Editing an antibody Fv against Cx9C motif-containing protein 4

The target was mitochondrial Cx9C motif-containing protein 4 from Agaricomycetes: MQKVVCQNEACALQGCLGKNTYSPEKCDEQMRRLYLCCQRMYDSNSNADSHPCPMPSVVDRWLKSHPPQGQKSSEISG

The starting Fv, with each chain numbered sequentially, was: VH: QITLKESGPTLVKPTQTLTLTCTFSGFSLNNPLIGVSWIRQPPGKALEWLALIFSAGYKRNNPSLKSRLTVTKDTSKNQVVLTMTNMDPVDTATYYCARLDHDDMDQYWGQGTLVTVSS VL: DIQMTQSPSSLSTSVGDRVTITCRASQGIEDQLAWYQQKPGKAPKLLIYEASKLQSGVASRFSGSGSGTDFTFTISSLQPEDVATYFCQQNYDGVPTFGQGTKLEIK

Predicted starting complex, target first:
């Protein structure tokens, strides 16, 4: 059986989605964990690919618009 | 164009095992936000959810049917397979497979296949 | 299993009328309720999810409200194409269950 990068994170997200079908926002933490895993994959090899992971731009955009609860996106140059 | 189609036997004898295949096109079960479900509707009765499977292998069966149900997938063939053991006349129903995209709640259902369980 | 009791079982009314259908859950399900429309010979179509959220592409005359155990589906002004059976569905605990349906007809 081939290992799929970020498969465990994808499975956890899917468990949450299956239990919260009509409230997908309740699964934002699981989505964040998946996308952080995808981001680490892309950071280590920009040409890497894994089925659970969308394109790097999609991952980056989602993470910026969904910071952990109680945190704000920040800009260093500010 | 996204389509799903159920295939398998339409007549099954009591105690036999039913195997239904959902063959789909227009999407791949690689996307972690897409799940495929099996649902049935006995004639004149409410819909009943049977099982759910996602790309990374998360799956659930309706606990009222317990170990009677097995759901599997073959991503390379664009198929999801339902197996239901020990069929009984009360299991006579139209069986549907359906795709739900949890990103935008888009749903696509197959046309359904009537399975009759009788001697 | 969480049982969904839907009422009425059938309803006949006129074009332009307001239609109200209710579902009651056997236990609290918060807002984890969806409403579906099913026309004869067709698969169900999702109209409302999370009790009150309108699915994309669904006409604004459809609405839903409620939380906990009591939920209401409303068509503000019935149109001829709305003849169908309507179902509620809950997924509070990851085991979806459906109401028995309300058959809607036009006089």

Every structure and binding effect described here was predicted by computation, not measured.

1. Heavy A56L with heavy R60Q was predicted to weaken binding. Leu56 gave up alanine's packing on target Gln7 and Cys11 and reached His51 and Pro52, while Gln60 removed a positive charge near target Lys19. Any relief of repulsion was apparently outweighed, and the starting design remained the parent sequence.

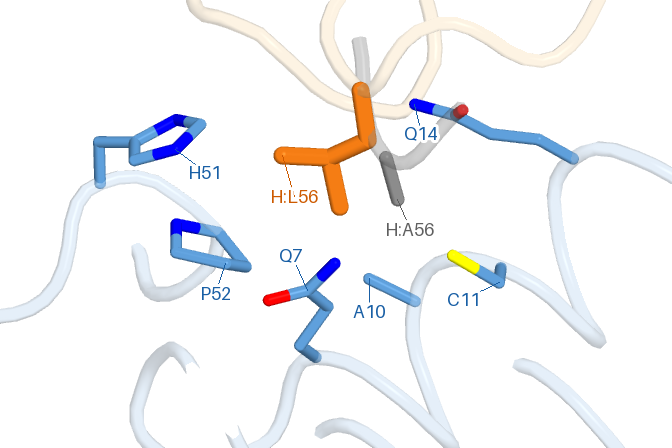
Heavy A56L is shown with the old side chain gray, the new one orange, and target residues including Gln7, Gln14 and His51 blue. Here and below, any dashes link polar atoms that lie close in one sampled model; a bond that most other predictions lack is treated as absent in the text.

2. With heavy L52V and light Y92W, predicted affinity was lower. Heavy Leu52 had only grazed target Gly18, and either ring at light 92 merely brushed target Lys19. The cost may have been indirect: heavy Asn30 lost its hydrogen bond to target His51, and light Asn91 its packing on target Tyr22.

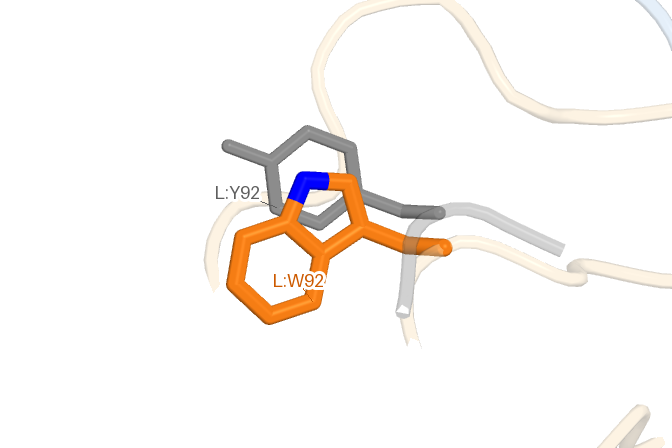
Light Y92W is shown with no target residue close enough to draw.

3. Heavy F54Q was predicted to impair binding severely. Phe54 had lain against Gln14, Leu17 and Gly18 of a target helix, and with glutamine the complex could not be modelled reliably. A flexible polar chain probably could not replace a flat ring over the surface that glycine leaves open.

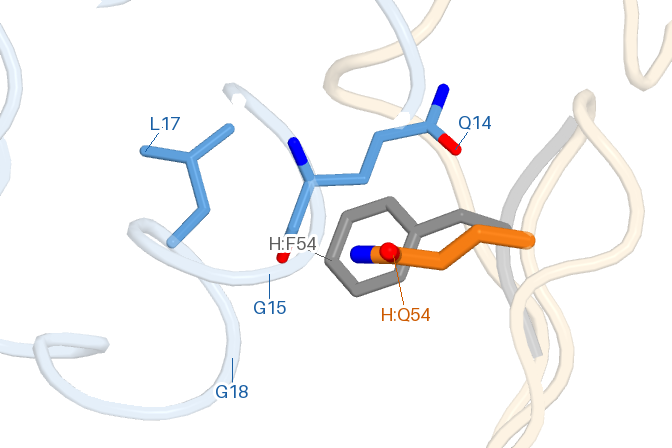
Heavy F54Q is overlaid on the parent's pose beside target Gln14, Gly15, Leu17 and Gly18.

4. Heavy S55G plus heavy R60K was predicted to be very harmful, and no dependable binding arrangement emerged. Glycine removed the hydroxyl of Ser55, which had hydrogen-bonded to target Gln14, and may have loosened the loop. Lysine kept the positive charge, but its effect was not isolated.

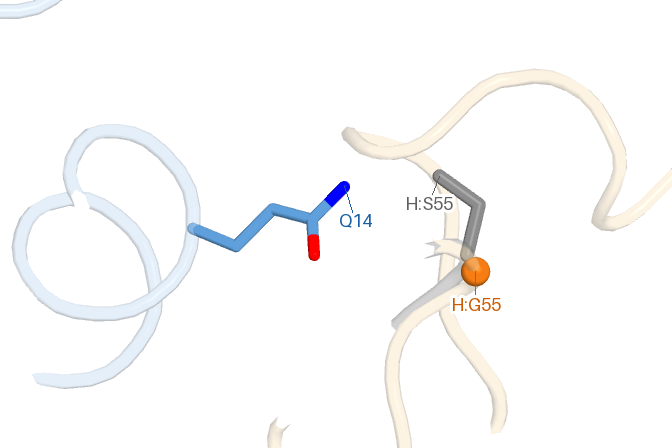
Heavy S55G is overlaid on the parent's pose beside target Gln14.

5. The candidate with heavy R60I and light Q32H had lower predicted affinity. Light His32 rested against target Asn20 in place of glutamine's hydrogen bond to target Ser23, and light Glu50 lost its bond to that serine too. Removing the heavy-chain charge near target Lys19 again failed to compensate.

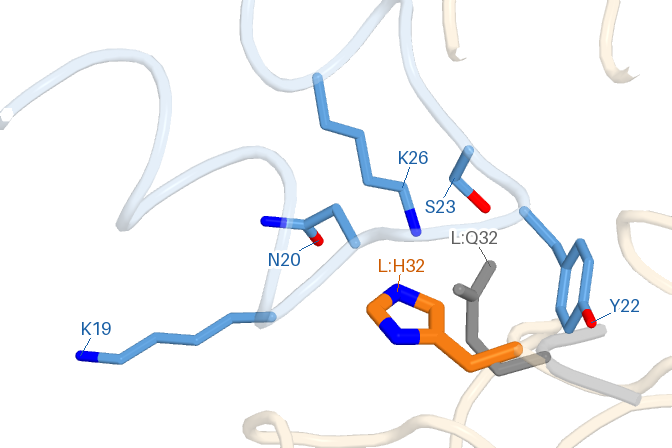
Light Q32H is shown near target Asn20, Tyr22 and Ser23.

6. Light Q32N and light A34M together were predicted to impair binding. The shorter Asn32 no longer reached target Ser23. Met34 touched target Tyr22 as alanine had, but that tyrosine exchanged a hydrogen bond with light Gln89 for one with heavy Gln107. Either disturbance could have been responsible.

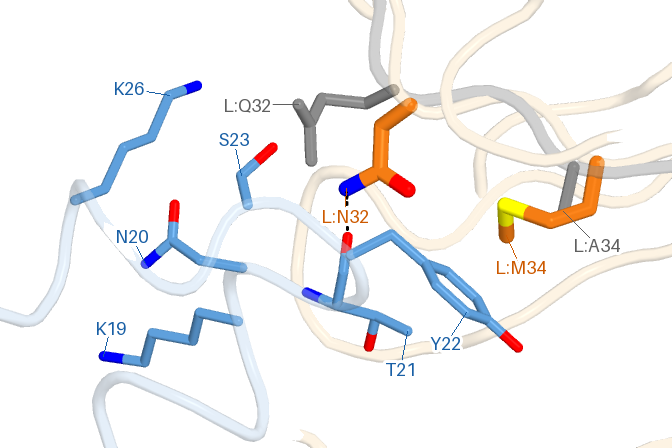
Light Q32N and A34M are shown around target Thr21, Tyr22 and Ser23.

7. Heavy A56E was predicted to be harmless, with no clear gain. Glu56 formed hydrogen bonds to target Gln7 and His51, but heavy Asn30 lost its own bond to His51, so the exchange may have roughly balanced. The parent sequence stayed unchanged.

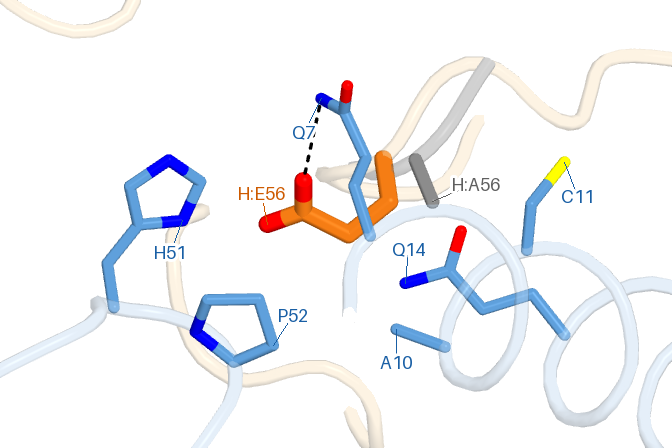
Heavy A56E is shown among target Gln7, Ala10, Gln14 and His51.

8. Heavy P32V with heavy Q107E was predicted to strengthen binding. Val32 kept the backbone hydrogen bond to target Gln14 but lost proline's packing on target Leu34 and Pro52, and neither residue at heavy 107 made a steady contact. These contacts did not explain the gain. Both edits entered the parent sequence.

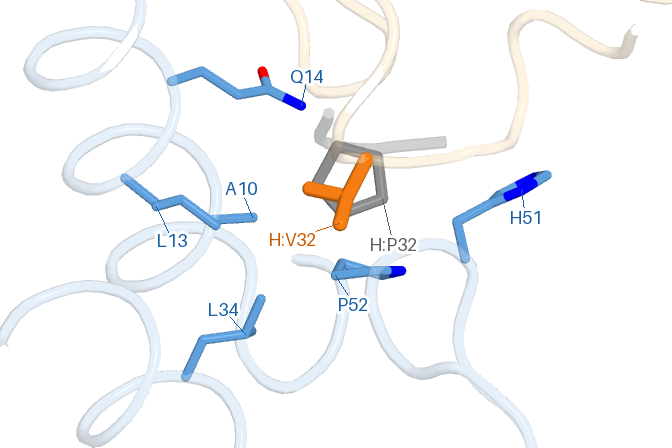
Heavy P32V is shown near target Gln14, Leu34 and Pro52.

9. For heavy H102L with light G94W, predicted affinity was far lower, and the Fv could not be placed with confidence. Heavy His102 had rested on target Leu17 and Thr21, while light Gly94 had skimmed target Gly18 and Lys19. Losing the polar ring or crowding the helix with tryptophan were both plausible causes.

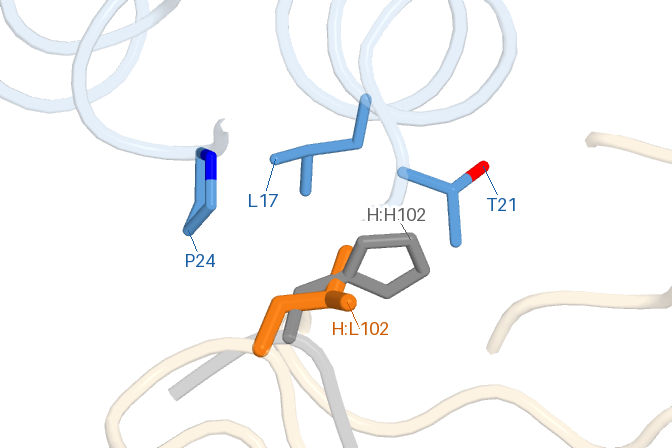
Heavy H102L is shown with target Leu17, Thr21 and Pro24.

10. Heavy H102V and light E30D were predicted to weaken binding greatly. Heavy Val102 still touched target Leu17 but lost Thr21, and light Asp30 did not keep glutamate's salt bridge to target Lys26. Both replacements seemed too short, though their costs could not be separated.

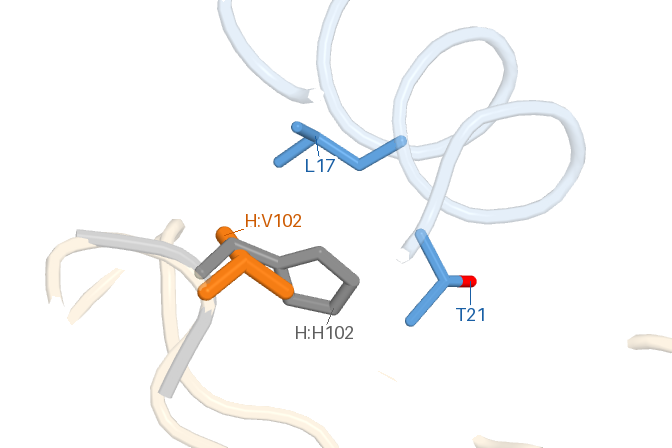
Heavy H102V is shown with target Leu17 and Thr21.

11. Pairing heavy L33V with heavy Y58H was predicted to be harmful. Val33 met target Leu17 where leucine had reached Met31, and His58 kept target Gln14 but lost Gly15. The missing hydrophobic contact with the methionine may have mattered, but neither edit was tried alone.

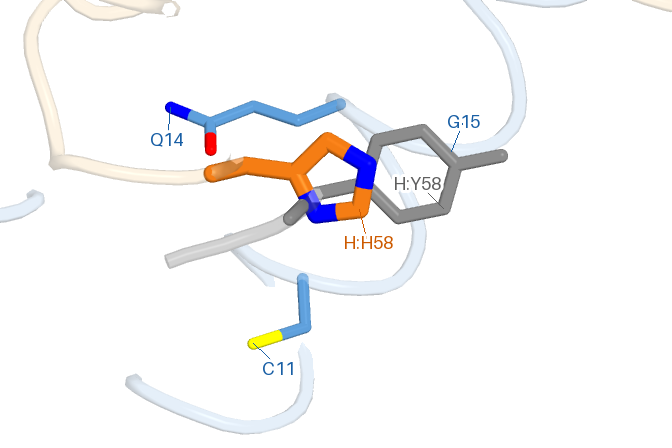
Heavy Y58H is shown beside target Cys11, Gln14 and Gly15.

12. Heavy F54A with light Y92R gave much lower predicted affinity. Heavy Ala54 retained target Gln14 but lost Leu17 and Gly18, consistent with a need for the ring. Light Arg92 only brushed target Lys19, although it may have added some repulsion.

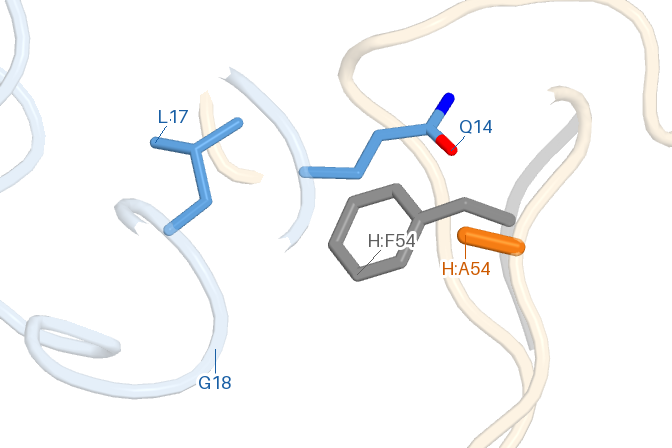
Heavy F54A is shown against target Gln14, Leu17 and Gly18.

13. Heavy L100F left predicted affinity about the same. Leucine had hardly reached target Thr21, whereas phenylalanine lay against both Thr21 and Tyr22. There appeared to be room for a ring but no net reward, and the edit was not kept.

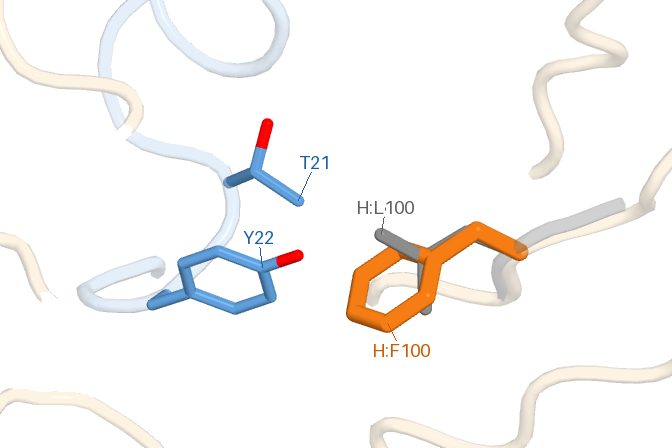
Heavy L100F is shown with target Thr21 and Tyr22.

14. Heavy F54Y plus heavy H102F was predicted to impair binding sharply. Tyr54 lost contact with target Leu17, perhaps because its hydroxyl shifted the ring. Phe102 preserved packing on target Leu17 and Thr21 but lacked histidine's hydrogen-bonding nitrogens. Keeping both positions aromatic was not enough.

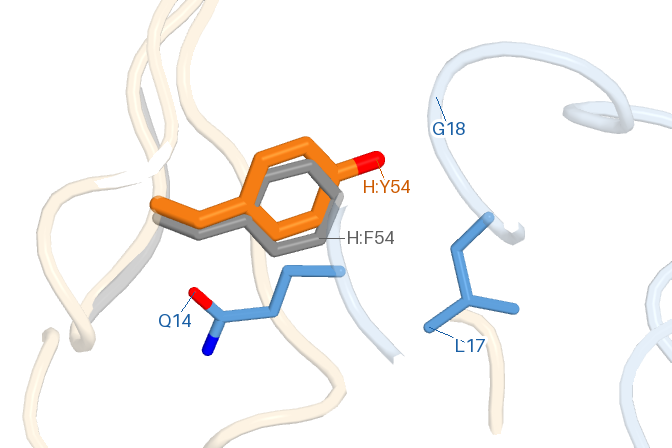
Heavy F54Y is shown against target Gln14, Leu17 and Gly18.

15. Heavy V32P, a reversion, together with heavy A56I was predicted to be very harmful. Pro32 regained target Pro52, and Ile56 packed more broadly but lost a backbone hydrogen bond to target Gln7. Salt bridges even appeared from light Asp31 and Lys53 to target Lys26 and Glu25, respectively, so the contacts explained this large drop poorly.

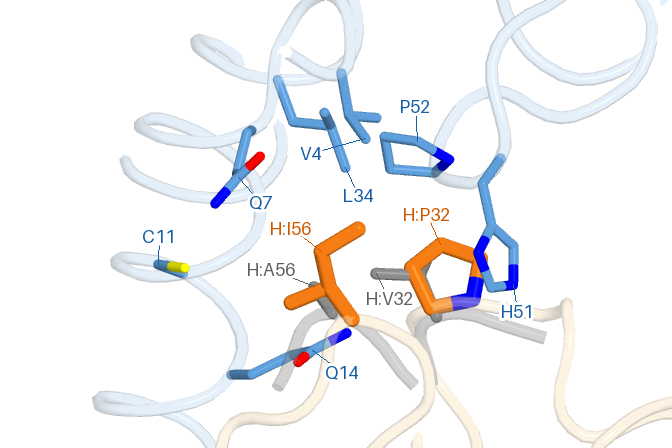
Heavy A56I and V32P are shown among target Gln7, Cys11, Gln14 and Pro52.

16. Heavy Y58V was predicted to improve binding. Valine kept the contact with target Gln14 and traded Gly15 for Cys11. Heavy Arg60 also settled against target Gly18, and heavy Leu100 against target Tyr22, suggesting that the compact side chain allowed a closer fit. The edit joined the parent sequence.

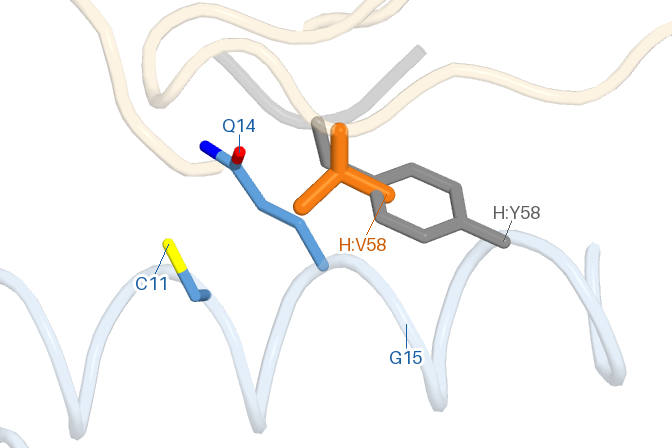
Heavy Y58V is shown beside target Cys11, Gln14 and Gly15.

17. Light N91S was predicted to be harmless. Asparagine had packed against target Thr21 and hydrogen-bonded to it, while serine made only glancing contact there. That bond probably contributed little net stability, but the edit offered no gain and was dropped.

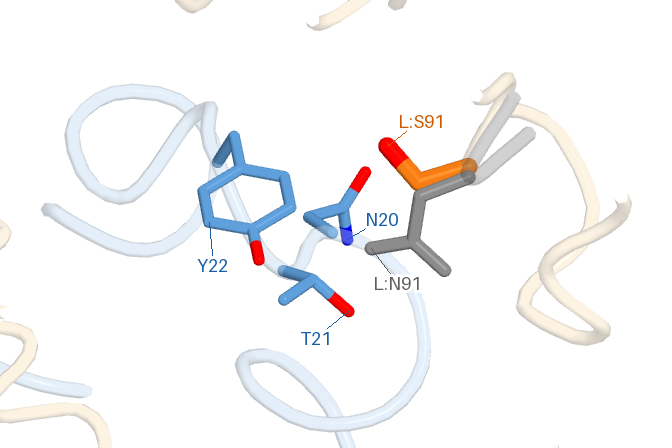
Light N91S is shown near target Asn20, Thr21 and Tyr22.

18. With heavy A56E and light P96I, predicted affinity was higher, and both edits were kept. Heavy Glu56 again hydrogen-bonded to target Gln7 and His51. Light Ile96 only grazed target Thr21, but nearby light Gly94 gained a backbone-to-backbone hydrogen bond with target Lys19, perhaps because removing proline freed the loop. A56E alone had been neutral in an earlier parent sequence, so the gain could have come from P96I, the pairing or the changed background.

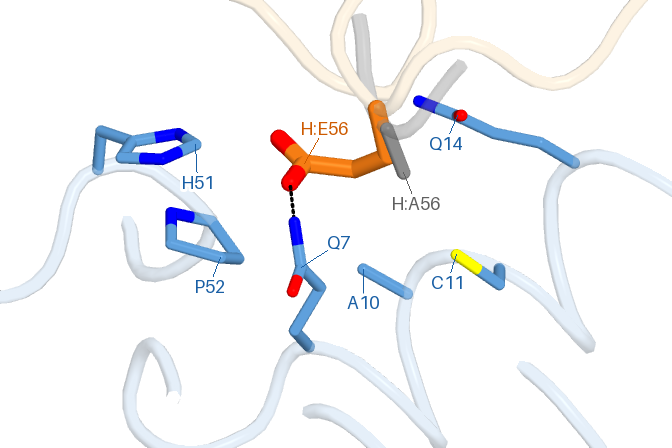
Heavy A56E is shown among target Gln7, Gln14, His51 and Pro52.

This last candidate was the best overall, with far higher predicted affinity than the start. It carried heavy P32V, A56E, Y58V and Q107E, plus light P96I: VH: QITLKESGPTLVKPTQTLTLTCTFSGFSLNNVLIGVSWIRQPPGKALEWLALIFSEGVKRNNPSLKSRLTVTKDTSKNQVVLTMTNMDPVDTATYYCARLDHDDMDEYWGQGTLVTVSS VL: DIQMTQSPSSLSTSVGDRVTITCRASQGIEDQLAWYQQKPGKAPKLLIYEASKLQSGVASRFSGSGSGTDFTFTISSLQPEDVATYFCQQNYDGVITFGQGTKLEIK

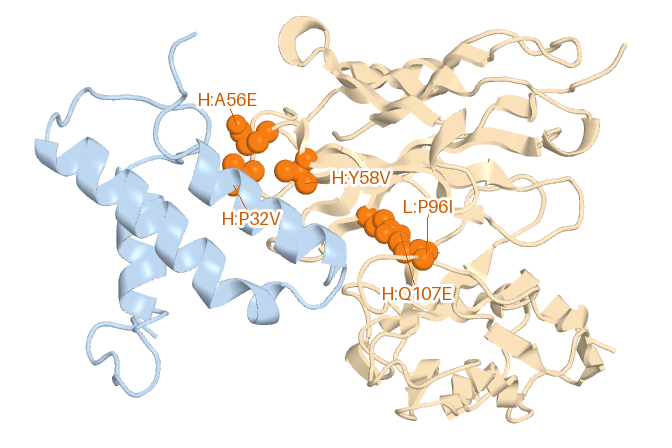
The final complex is shown with the target pale blue, the binder pale orange and side chains that differ from the start as orange spheres.

Along the target helix bearing Gln14, Leu17 and Gly18, the predictions favored phenylalanine at heavy 54, with hydrogen bonds to target Gln14 from heavy Ser55 and the backbones of heavy 32 and 56. Compact valine was preferred to tyrosine at heavy 58, the only gain traced to a single edit. Glutamate fitted at heavy 56, whereas candidates with leucine or isoleucine there fared worse. Every candidate that replaced heavy His102, beside target Leu17 and Thr21, fell sharply, though each carried a second edit.

Around the target loop, the favored design enclosed Tyr22 with heavy Leu100 and Met105 and light Leu46 and Tyr49, and gave it hydrogen bonds from light Tyr36 and heavy Glu107. It kept polar side chains long enough to reach their partners: light Gln32 and Glu50 for target Ser23, and light Glu30 for target Lys26. Both candidates that replaced a proline, at heavy 32 or light 96, also improved, each alongside another edit.

The predictions argued against replacing heavy Phe54 and, less directly, against changing heavy Ser55 or His102 or shortening those light-chain polar residues. Replacing heavy Arg60 never helped in the pairs tried, and extra contacts alone were no reliable sign of higher predicted affinity.